# Designing a minibinder for a Carnobacterium protein

The target is a histidine kinase N-terminal domain-containing protein from Carnobacterium.

Target sequence: MNQKIYDYLKKHDLEFIDYWVNEYYIHSNEHTLRASEKDYLIEYRKECLFLFQASLDTQMKKTNLSDICQGIGEDRAAMSTPFKEVYFNFFEYSKAMLEFLIQHKKEEKIAVSYEELLEYMLLVRKHETENSYAIYSGYMDYTFKAVL

Starting binder: SDIFSEEEKEKLKKLVISILKEFREGGSEDKLDALADELYEIVKDLSIEDRHKVFFFMLEYALSLVDYDEDDIFDALFYAHLYVLIKVRRARQ

A model of the two together, with the target as the first chain:
């Protein structure tokens, strides 16, 4: 785990969440489905921030996000969000993080090599697989209960 | 990390392709159910955790296939996975 990248992301968590929402999420089909709901985007930003902060904590404490991600899966199923949208938003999130870090490296706001960025993103990718499984499991658990 | 032998993985991969082909060709519900029953027989004695691992493996494999539309993949596999979960629940009641 790269301490420089961890510290930078922790310090700039709100800035990253704004980047994700403004550059990616607002163009997603999930946002389109919810755009007319009052306060949805405000609550979504809070969820994203919580998840991001928890993700950083698991990297430092060597814990996992399985329970949180299962809850996200259950919530999206309860909202009738198609699982395809849930799955691909999670993939797009890591792409947004890499772009954010590259942009900030080019602007000299963070002093890290491209090798360090690649190594960090491999760690993120490993957790993404585990988290995607947990989201799927929660989604299916809720869907199953709703049918029965 | 892997609960599957290579033989089991190949069996699941072939089943994924059969499900996707039948779904795309507008196949009968009976044929889709028969394919879902094959999946049920593979997973019926697994824990819920291991069944979900099988289902997620099938989803990730299907998404790697260039010949199939993503909407069809999600629709077809969700049908089969939900069918199996309902059948497992009913068999244990």
């Amino acid at each position: 785990m790269n301490q420089k990248i961890y510290d930078y992301l922790k310090k700039h968590d709100l800035e990253f969440i704004d980047y994700w929402v403004n550059e990616y999420y607002i163009h997603s089909n999930e946002h389109t489905l919810r755009a007319s709901e009052k306060d949805y985007l405000i609550e979504y930003r809070k969820e994203c921030l919580f998840l991001f902060q928890a993700s950083l904590d698991t990297q430092m404490k060597k814990t996992n996000l399985s329970d949180i991600c299962q809850g996200i899966g259950e919530d999206r199923a309860a909202m009738s969000t198609p699982f395809k949208e849930v799955y691909f938003n999670f993939f797009e999130y890591s792409k947004a993080m890499l772009e954010f870090l590259i942009q900030h490296k080019k602007e000299e706001k963070i002093a890290v090599s491209y090798e360090e960025l690649l190594e960090y993103m491999l760690l993120v990718r490993k957790h993404e697989t585990e988290n995607s499984y947990a989201i799927y499991s929660g989604y299916m658990d809720y869907t199953f209960k709703a049918v029965l | 990390s892997d609960i599957f032998s290579e033989e089991e993985k190949e069996k699941l991969k072939k089943l994924v392709i059969s499900i996707l082909k039948e779904f795309r060709e507008g196949g009968s519900e009976d044929k889709l159910d028969a394919l879902a029953d094959e999946l049920y027989e593979i997973v019926k004695d697994l824990s819920i955790e291991d069944r979900h691992k099988v289902f997620f493996f099938m989803l990730e494999y299907a998404l790697s296939l260039v010949d199939y539309d993503e909407d069809d993949i999600f629709d077809a596999l969700f049908y089969a996975h939900l069918y199996v979960l309902i059948k497992v629940r009913r068999a244990r009641q």

Every structure here is computed, and every verdict on binding comes from those modelled interfaces rather than from measurement.

## 1. H52M and L59V

Could H52M with L59V strengthen binding? No, the pair is predicted to weaken it relative to the template, the best design so far.

On binder helix 3, H52 rests against target Y133 and hydrogen-bonds to target S137, while L59 touches target F83 and Y136. Methionine gives up histidine's polar ring and valine shortens leucine's reach. Either might matter, but the candidate cannot be placed reliably, so its contacts are unknown.

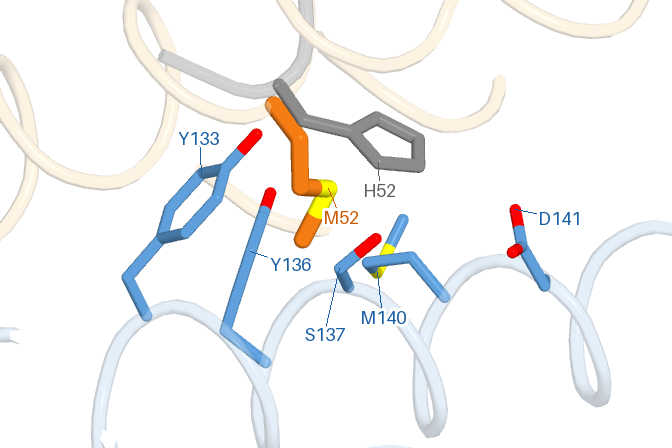
H52M, overlaid on the template's pose near target Y133, S137 and M140, with the old side chain gray, the new one orange and target residues blue. Dashes in these pictures mark polar contacts in a single prediction; some don't hold up in repeat predictions, and the text doesn't count them.

## 2. E60R and F74V

Do E60R and F74V raise, lower or preserve binding? They lower it, according to the prediction.

Binder E60, on helix 3, hydrogen-bonds to target Y87. Binder F74, on helix 4, nestles among target F83, K84, Y87 and F88. Reversing a charge while removing a ring plausibly disrupts this patch, though the modelled placement is too uncertain to show how.

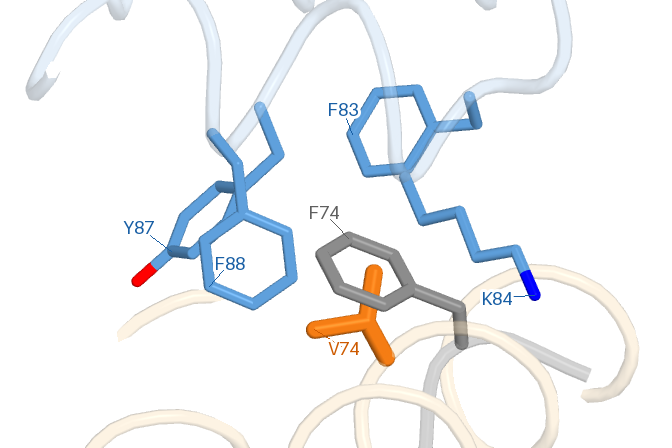
F74V among target F83, K84, Y87 and F88.

## 3. I48R and E49D

Does the candidate with I48R and E49D gain or lose affinity? It gains a great deal of predicted affinity and becomes the template.

On binder helix 3, I48 only grazes target D141. Arginine, long and positively charged, forms a salt bridge with that aspartate and a hydrogen bond to target S137. Binder D49 keeps the backbone hydrogen bond that E49 makes to target Y133. Meanwhile, binder L82 trades target V147 for M140. The new polar contacts are a plausible explanation, although this candidate cannot separate the two substitutions.

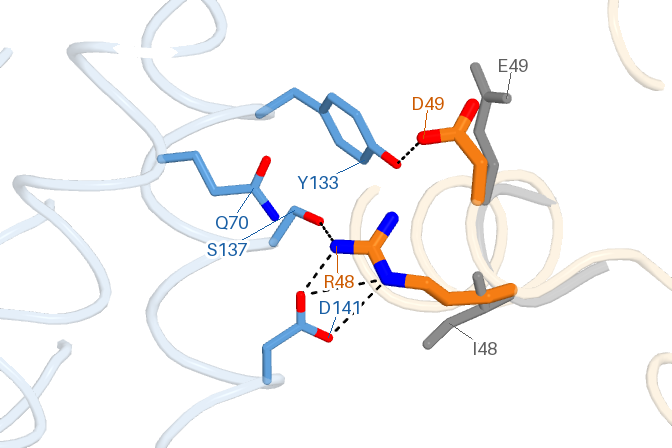
I48R and E49D near target Y133, S137 and D141.

## 4. K53L

Would you expect K53L to help the binder engage the target? No, it is expected to hinder engagement, so lysine stays.

Both side chains lie against target Y133 from binder helix 3, and elsewhere binder L59 loses touch with target F83. The local contacts do not explain the decline, but a greasier partner for this tyrosine brings no predicted benefit.

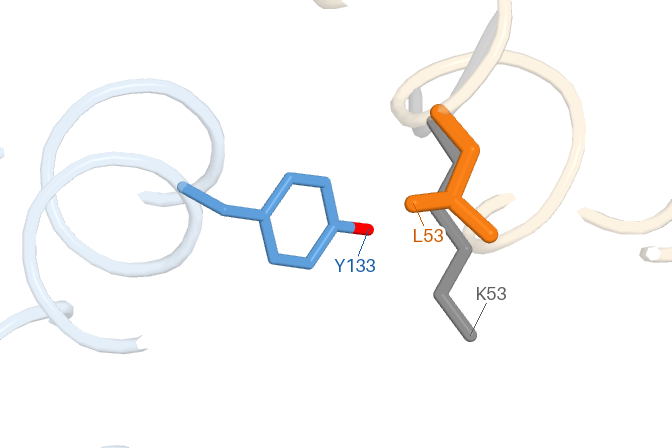
K53L beside target Y133.

## 5. H52M

True or false: the H52M candidate binds less tightly than the template? True, as modelled, and it is set aside.

Methionine keeps the contact with target Y133 and reaches target M140, but loses histidine's packing and hydrogen bond with target S137. This suggests that a polar partner for the serine is worth more at binder position 52 than extra hydrophobic contact.

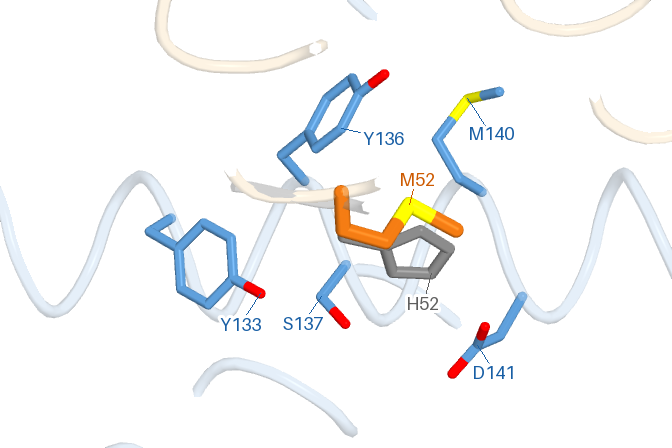
H52M near target Y133, S137 and M140.

## 6. R48L

Is R48L harmful or helpful? Very harmful to predicted binding, so arginine stays.

Leucine, like the original isoleucine, scarcely reaches target D141. The salt bridge disappears, along with the hydrogen bond to target S137, and a new contact between binder H52 and target M140 does not compensate. Because binder D49 remains, this candidate isolates the value of arginine, which probably lies in its charge and hydrogen bonding.

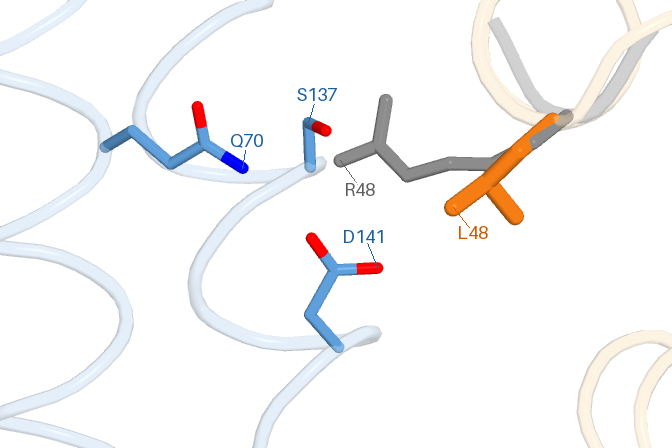
R48L near target S137 and D141.

## 7. F55L

Could F55L boost binding? No, computed binding stays about level, and the template keeps F55.

From binder helix 3, either residue leans on target Y136, and binder L85 picks up a contact with target M140. Hydrophobic bulk seems sufficient at position 55, even without an aromatic ring.

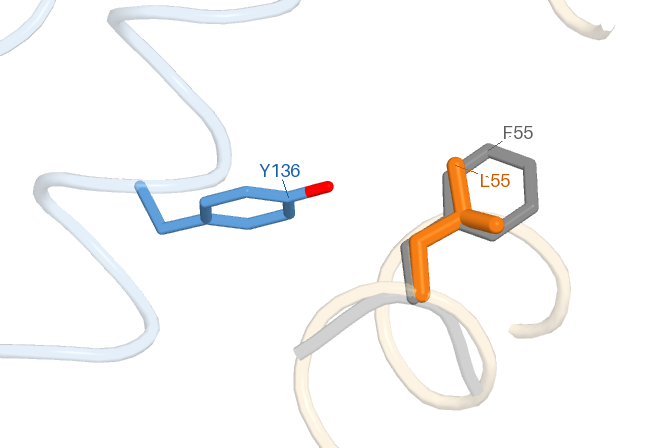
F55L beside target Y136.

## 8. L85Q

Does L85Q raise, lower or preserve binding? It raises predicted binding and joins the template.

On binder helix 4, glutamine lies against target F144, as leucine does. Elsewhere, binder H52 gains contact with target M140, while binder L59 loses target F83. An amide may suit a partly exposed position better, but no new hydrogen bond to the target appears, and the contacts leave the gain unexplained.

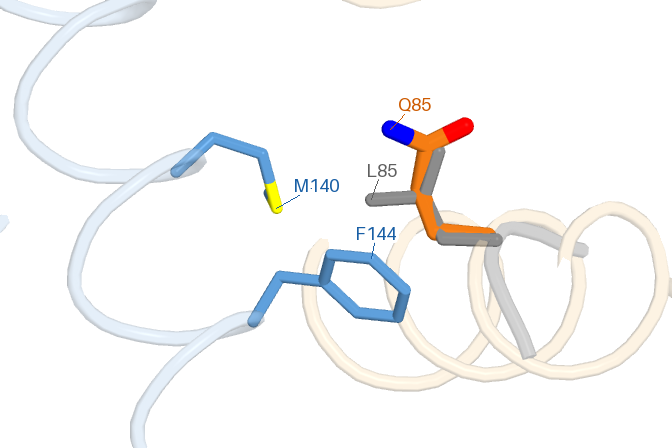
L85Q near target M140 and F144.

## 9. H52N and L82D

Does the candidate with H52N and L82D gain or lose affinity? It is predicted to lose affinity, and the template stands.

Binder N52 still touches target Y133 but hydrogen-bonds to target D141 instead of S137. Binder R48 also loses its bond to that serine, and binder D49 sits near the like charge of target D141. On binder helix 4, L82 covers target M140, T143 and F144, whereas aspartate merely brushes F144. A short, charged side chain probably suits that largely hydrophobic surface poorly, though either substitution could contribute.

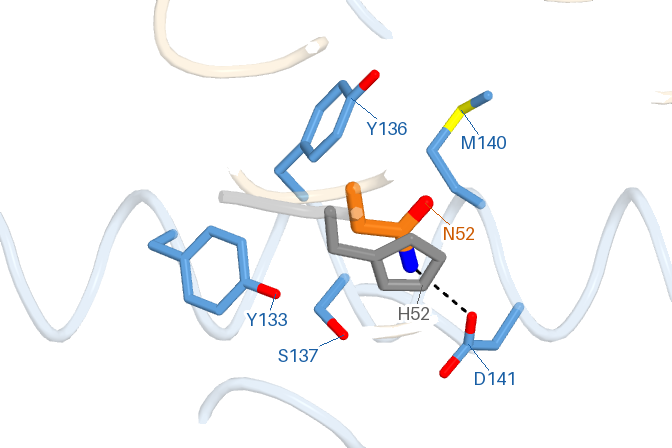
H52N near target Y133, S137 and D141.

## 10. R48K and E70D

Would you expect R48K with E70D to help engagement? No, the pair hinders modelled engagement and is dropped.

Binder K48 retains the salt bridge to target D141 but lacks arginine's hydrogen bond to target S137. On binder helix 4, D70 touches target F88 just as E70 does. Arginine's broad, forked tip may offer more than charge alone, but the shorter acid could also be responsible.

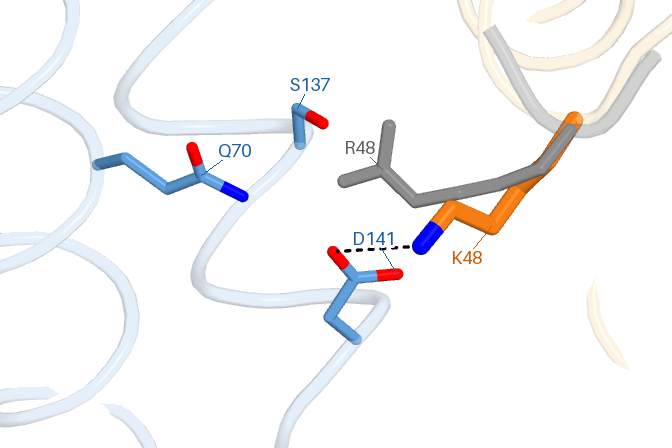
R48K near target S137 and D141.

## 11. H52N and R89K

True or false: the candidate with H52N and R89K binds less tightly than the template? False; it is predicted to bind more tightly, and both substitutions carry forward.

Binder N52 gives up histidine's packing against target S137 and M140, stays against Y133, and hydrogen-bonds to both S137 and D141. An amide, able to donate and accept, fits that polar pair. Binder R48 loses its bond to the serine but keeps its salt bridge.

On binder helix 4, R89 lies against target F144 and L148; lysine leaves F144 and adds a hydrogen bond to the L148 backbone. Binder F78 also trades target F83 and Y136 for T143. Neither substitution earns sole credit, but the result casts more suspicion on L82D in candidate 9.

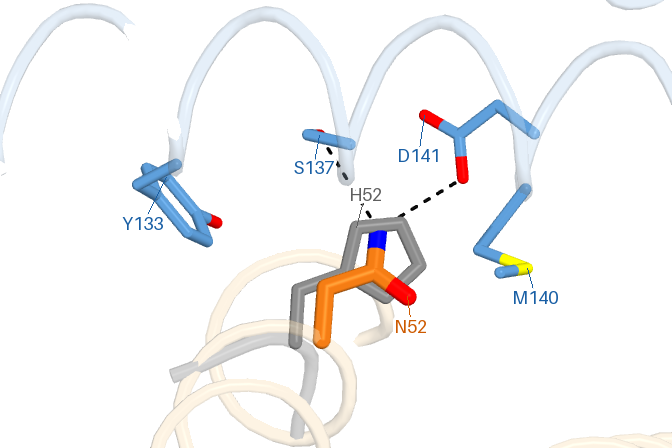
H52N with target Y133, S137, M140 and D141.

## 12. E25R

Is E25R harmful or helpful? Neither, by prediction, so E25 stays.

This position on binder helix 1 makes no lasting contact with the target as glutamate or arginine, which probably explains why the charge reversal matters so little.

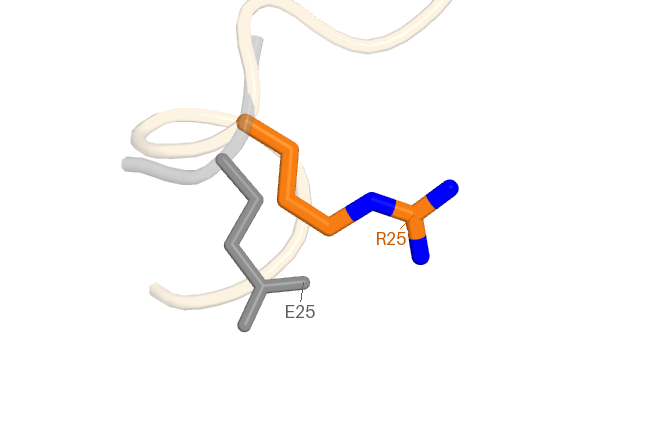
E25R, with no target residue near enough to draw.

## 13. H81N

Could H81N boost binding? No, binding is expected to stay roughly level, and H81 remains.

On binder helix 4, histidine hydrogen-bonds to target Y136 and presses against Y136, M140 and F144. Asparagine keeps the hydrogen bond and the F144 contact, while binder K89 loses its bond to the target L148 backbone. Preserving the link to the tyrosine may be what makes the smaller residue tolerable.

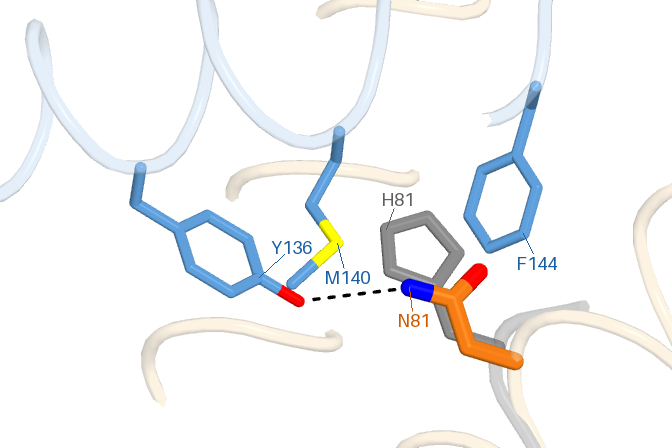
H81N near target Y136, M140 and F144.

## 14. L63R

Does L63R raise, lower or preserve binding? It lowers computed binding, so leucine stays.

On binder helix 3, L63 rests against target Y87. Arginine keeps that contact and even adds a hydrogen bond to it. Pulling a charged group away from water and toward an aromatic surface may cost more than the bond returns.

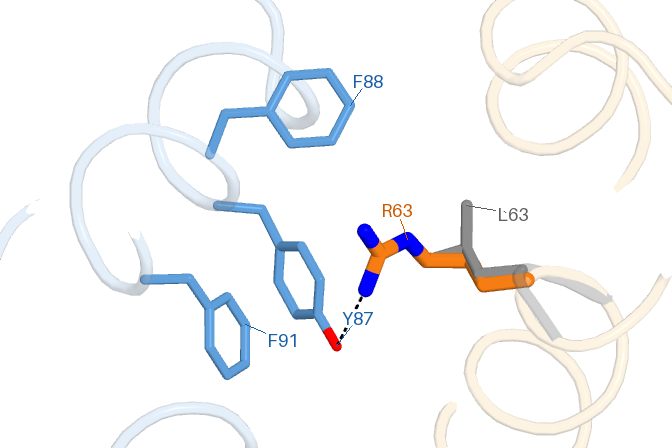
L63R near target Y87, F88 and F91.

## 15. V66G and H81N

Does the candidate with V66G and H81N gain or lose affinity? It suffers a large predicted loss and is discarded.

Binder position 66 lies in a loop, without steady target contact before or after. Yet binder N81 now only skims target Y136, with no hydrogen bond, and binder D49 loses its backbone bond to target Y133. New contacts, including binder F55 with target F83, do not make up for this. Since H81N alone is about neutral, V66G or the combination is implicated, perhaps because glycine loosens the loop between the binding helices.

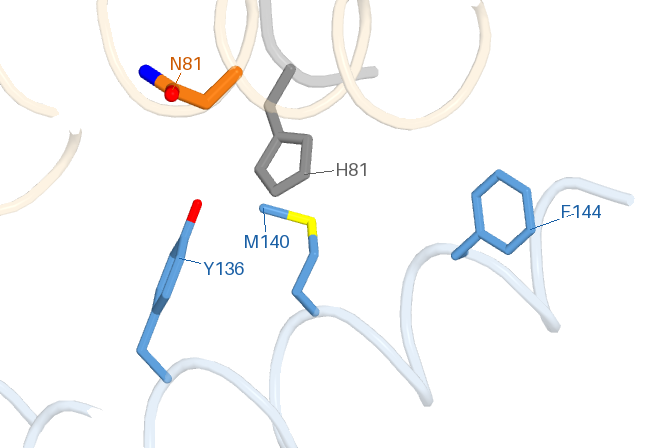
H81N, from the candidate with V66G, near target Y136, M140 and F144.

## 16. V16A and H81N

Would you expect V16A with H81N to help engagement? No, modelled engagement seems unaffected, and the template stands.

Neither valine nor alanine at position 16, on binder helix 1, makes lasting target contact. Binder N81 again packs less than histidine but holds the hydrogen bond to target Y136 and touches target F144. This small trim away from the interface appears tolerated.

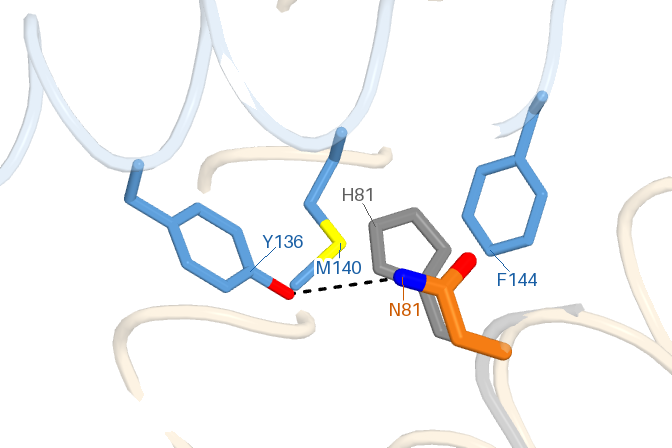
H81N, from the candidate with V16A, near target Y136, M140 and F144.

## 17. F78L and H81N

True or false: the candidate with F78L and H81N binds less tightly than the template? True, far less tightly in the prediction, so neither substitution is kept.

On binder helix 4, F78 spans target M140, T143 and F144, while leucine meets target F83 and M140 instead. Binder N81 makes no hydrogen bond to target Y136 and hardly reaches M140 or F144. Contacts change on helix 3 too: binder D49 and N52 lose their links to target Y133, while binder E60 gains one. Shrinking two neighboring side chains may leave the interface poorly filled, although F78L alone is untested.

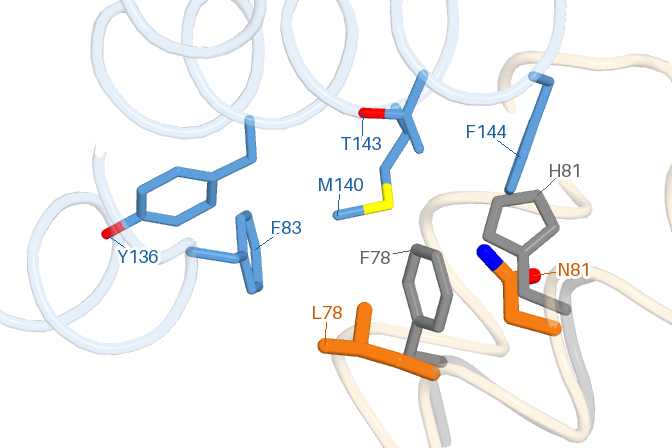
F78L and H81N near target F83, Y136, M140, T143 and F144.

## The resulting design

Candidate 11 is the best overall. It carries I48R, E49D, H52N, L85Q and R89K, has a confidently modelled interface, and is predicted to bind far better than the starting binder.

Final sequence: SDIFSEEEKEKLKKLVISILKEFREGGSEDKLDALADELYEIVKDLSRDDRNKVFFFMLEYALSLVDYDEDDIFDALFYAHLYVQIKVKRARQ

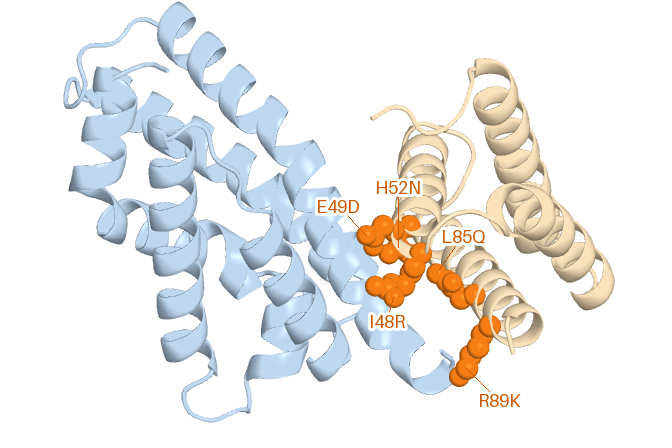
The final complex, with the target pale blue, the binder pale orange and side chains that differ from the start as orange spheres.

## What this target wants

The predictions favor polar partners on binder helix 3 for target S137 and D141. Arginine at 48 has the clearest support, and position 52 appears to need a hydrogen-bonding side chain. Further along, they favor keeping K53 and L63, while position 55 accepts phenylalanine or leucine.

On binder helix 4, the favored design keeps F74 against the target's aromatic patch, and hydrophobic F78 and L82 around target F144, though this evidence comes from paired substitutions. Binder position 81 takes histidine or asparagine when the bond to target Y136 survives. Glutamine is favored at 85, as is lysine at 89 alongside N52.

The predictions argue against hydrophobic replacements at binder positions 48, 52 and 53 and arginine at 63. With less certainty about the individual causes, they also discourage an acid at 82, smaller side chains at 74 or 78, and glycine in the loop at 66.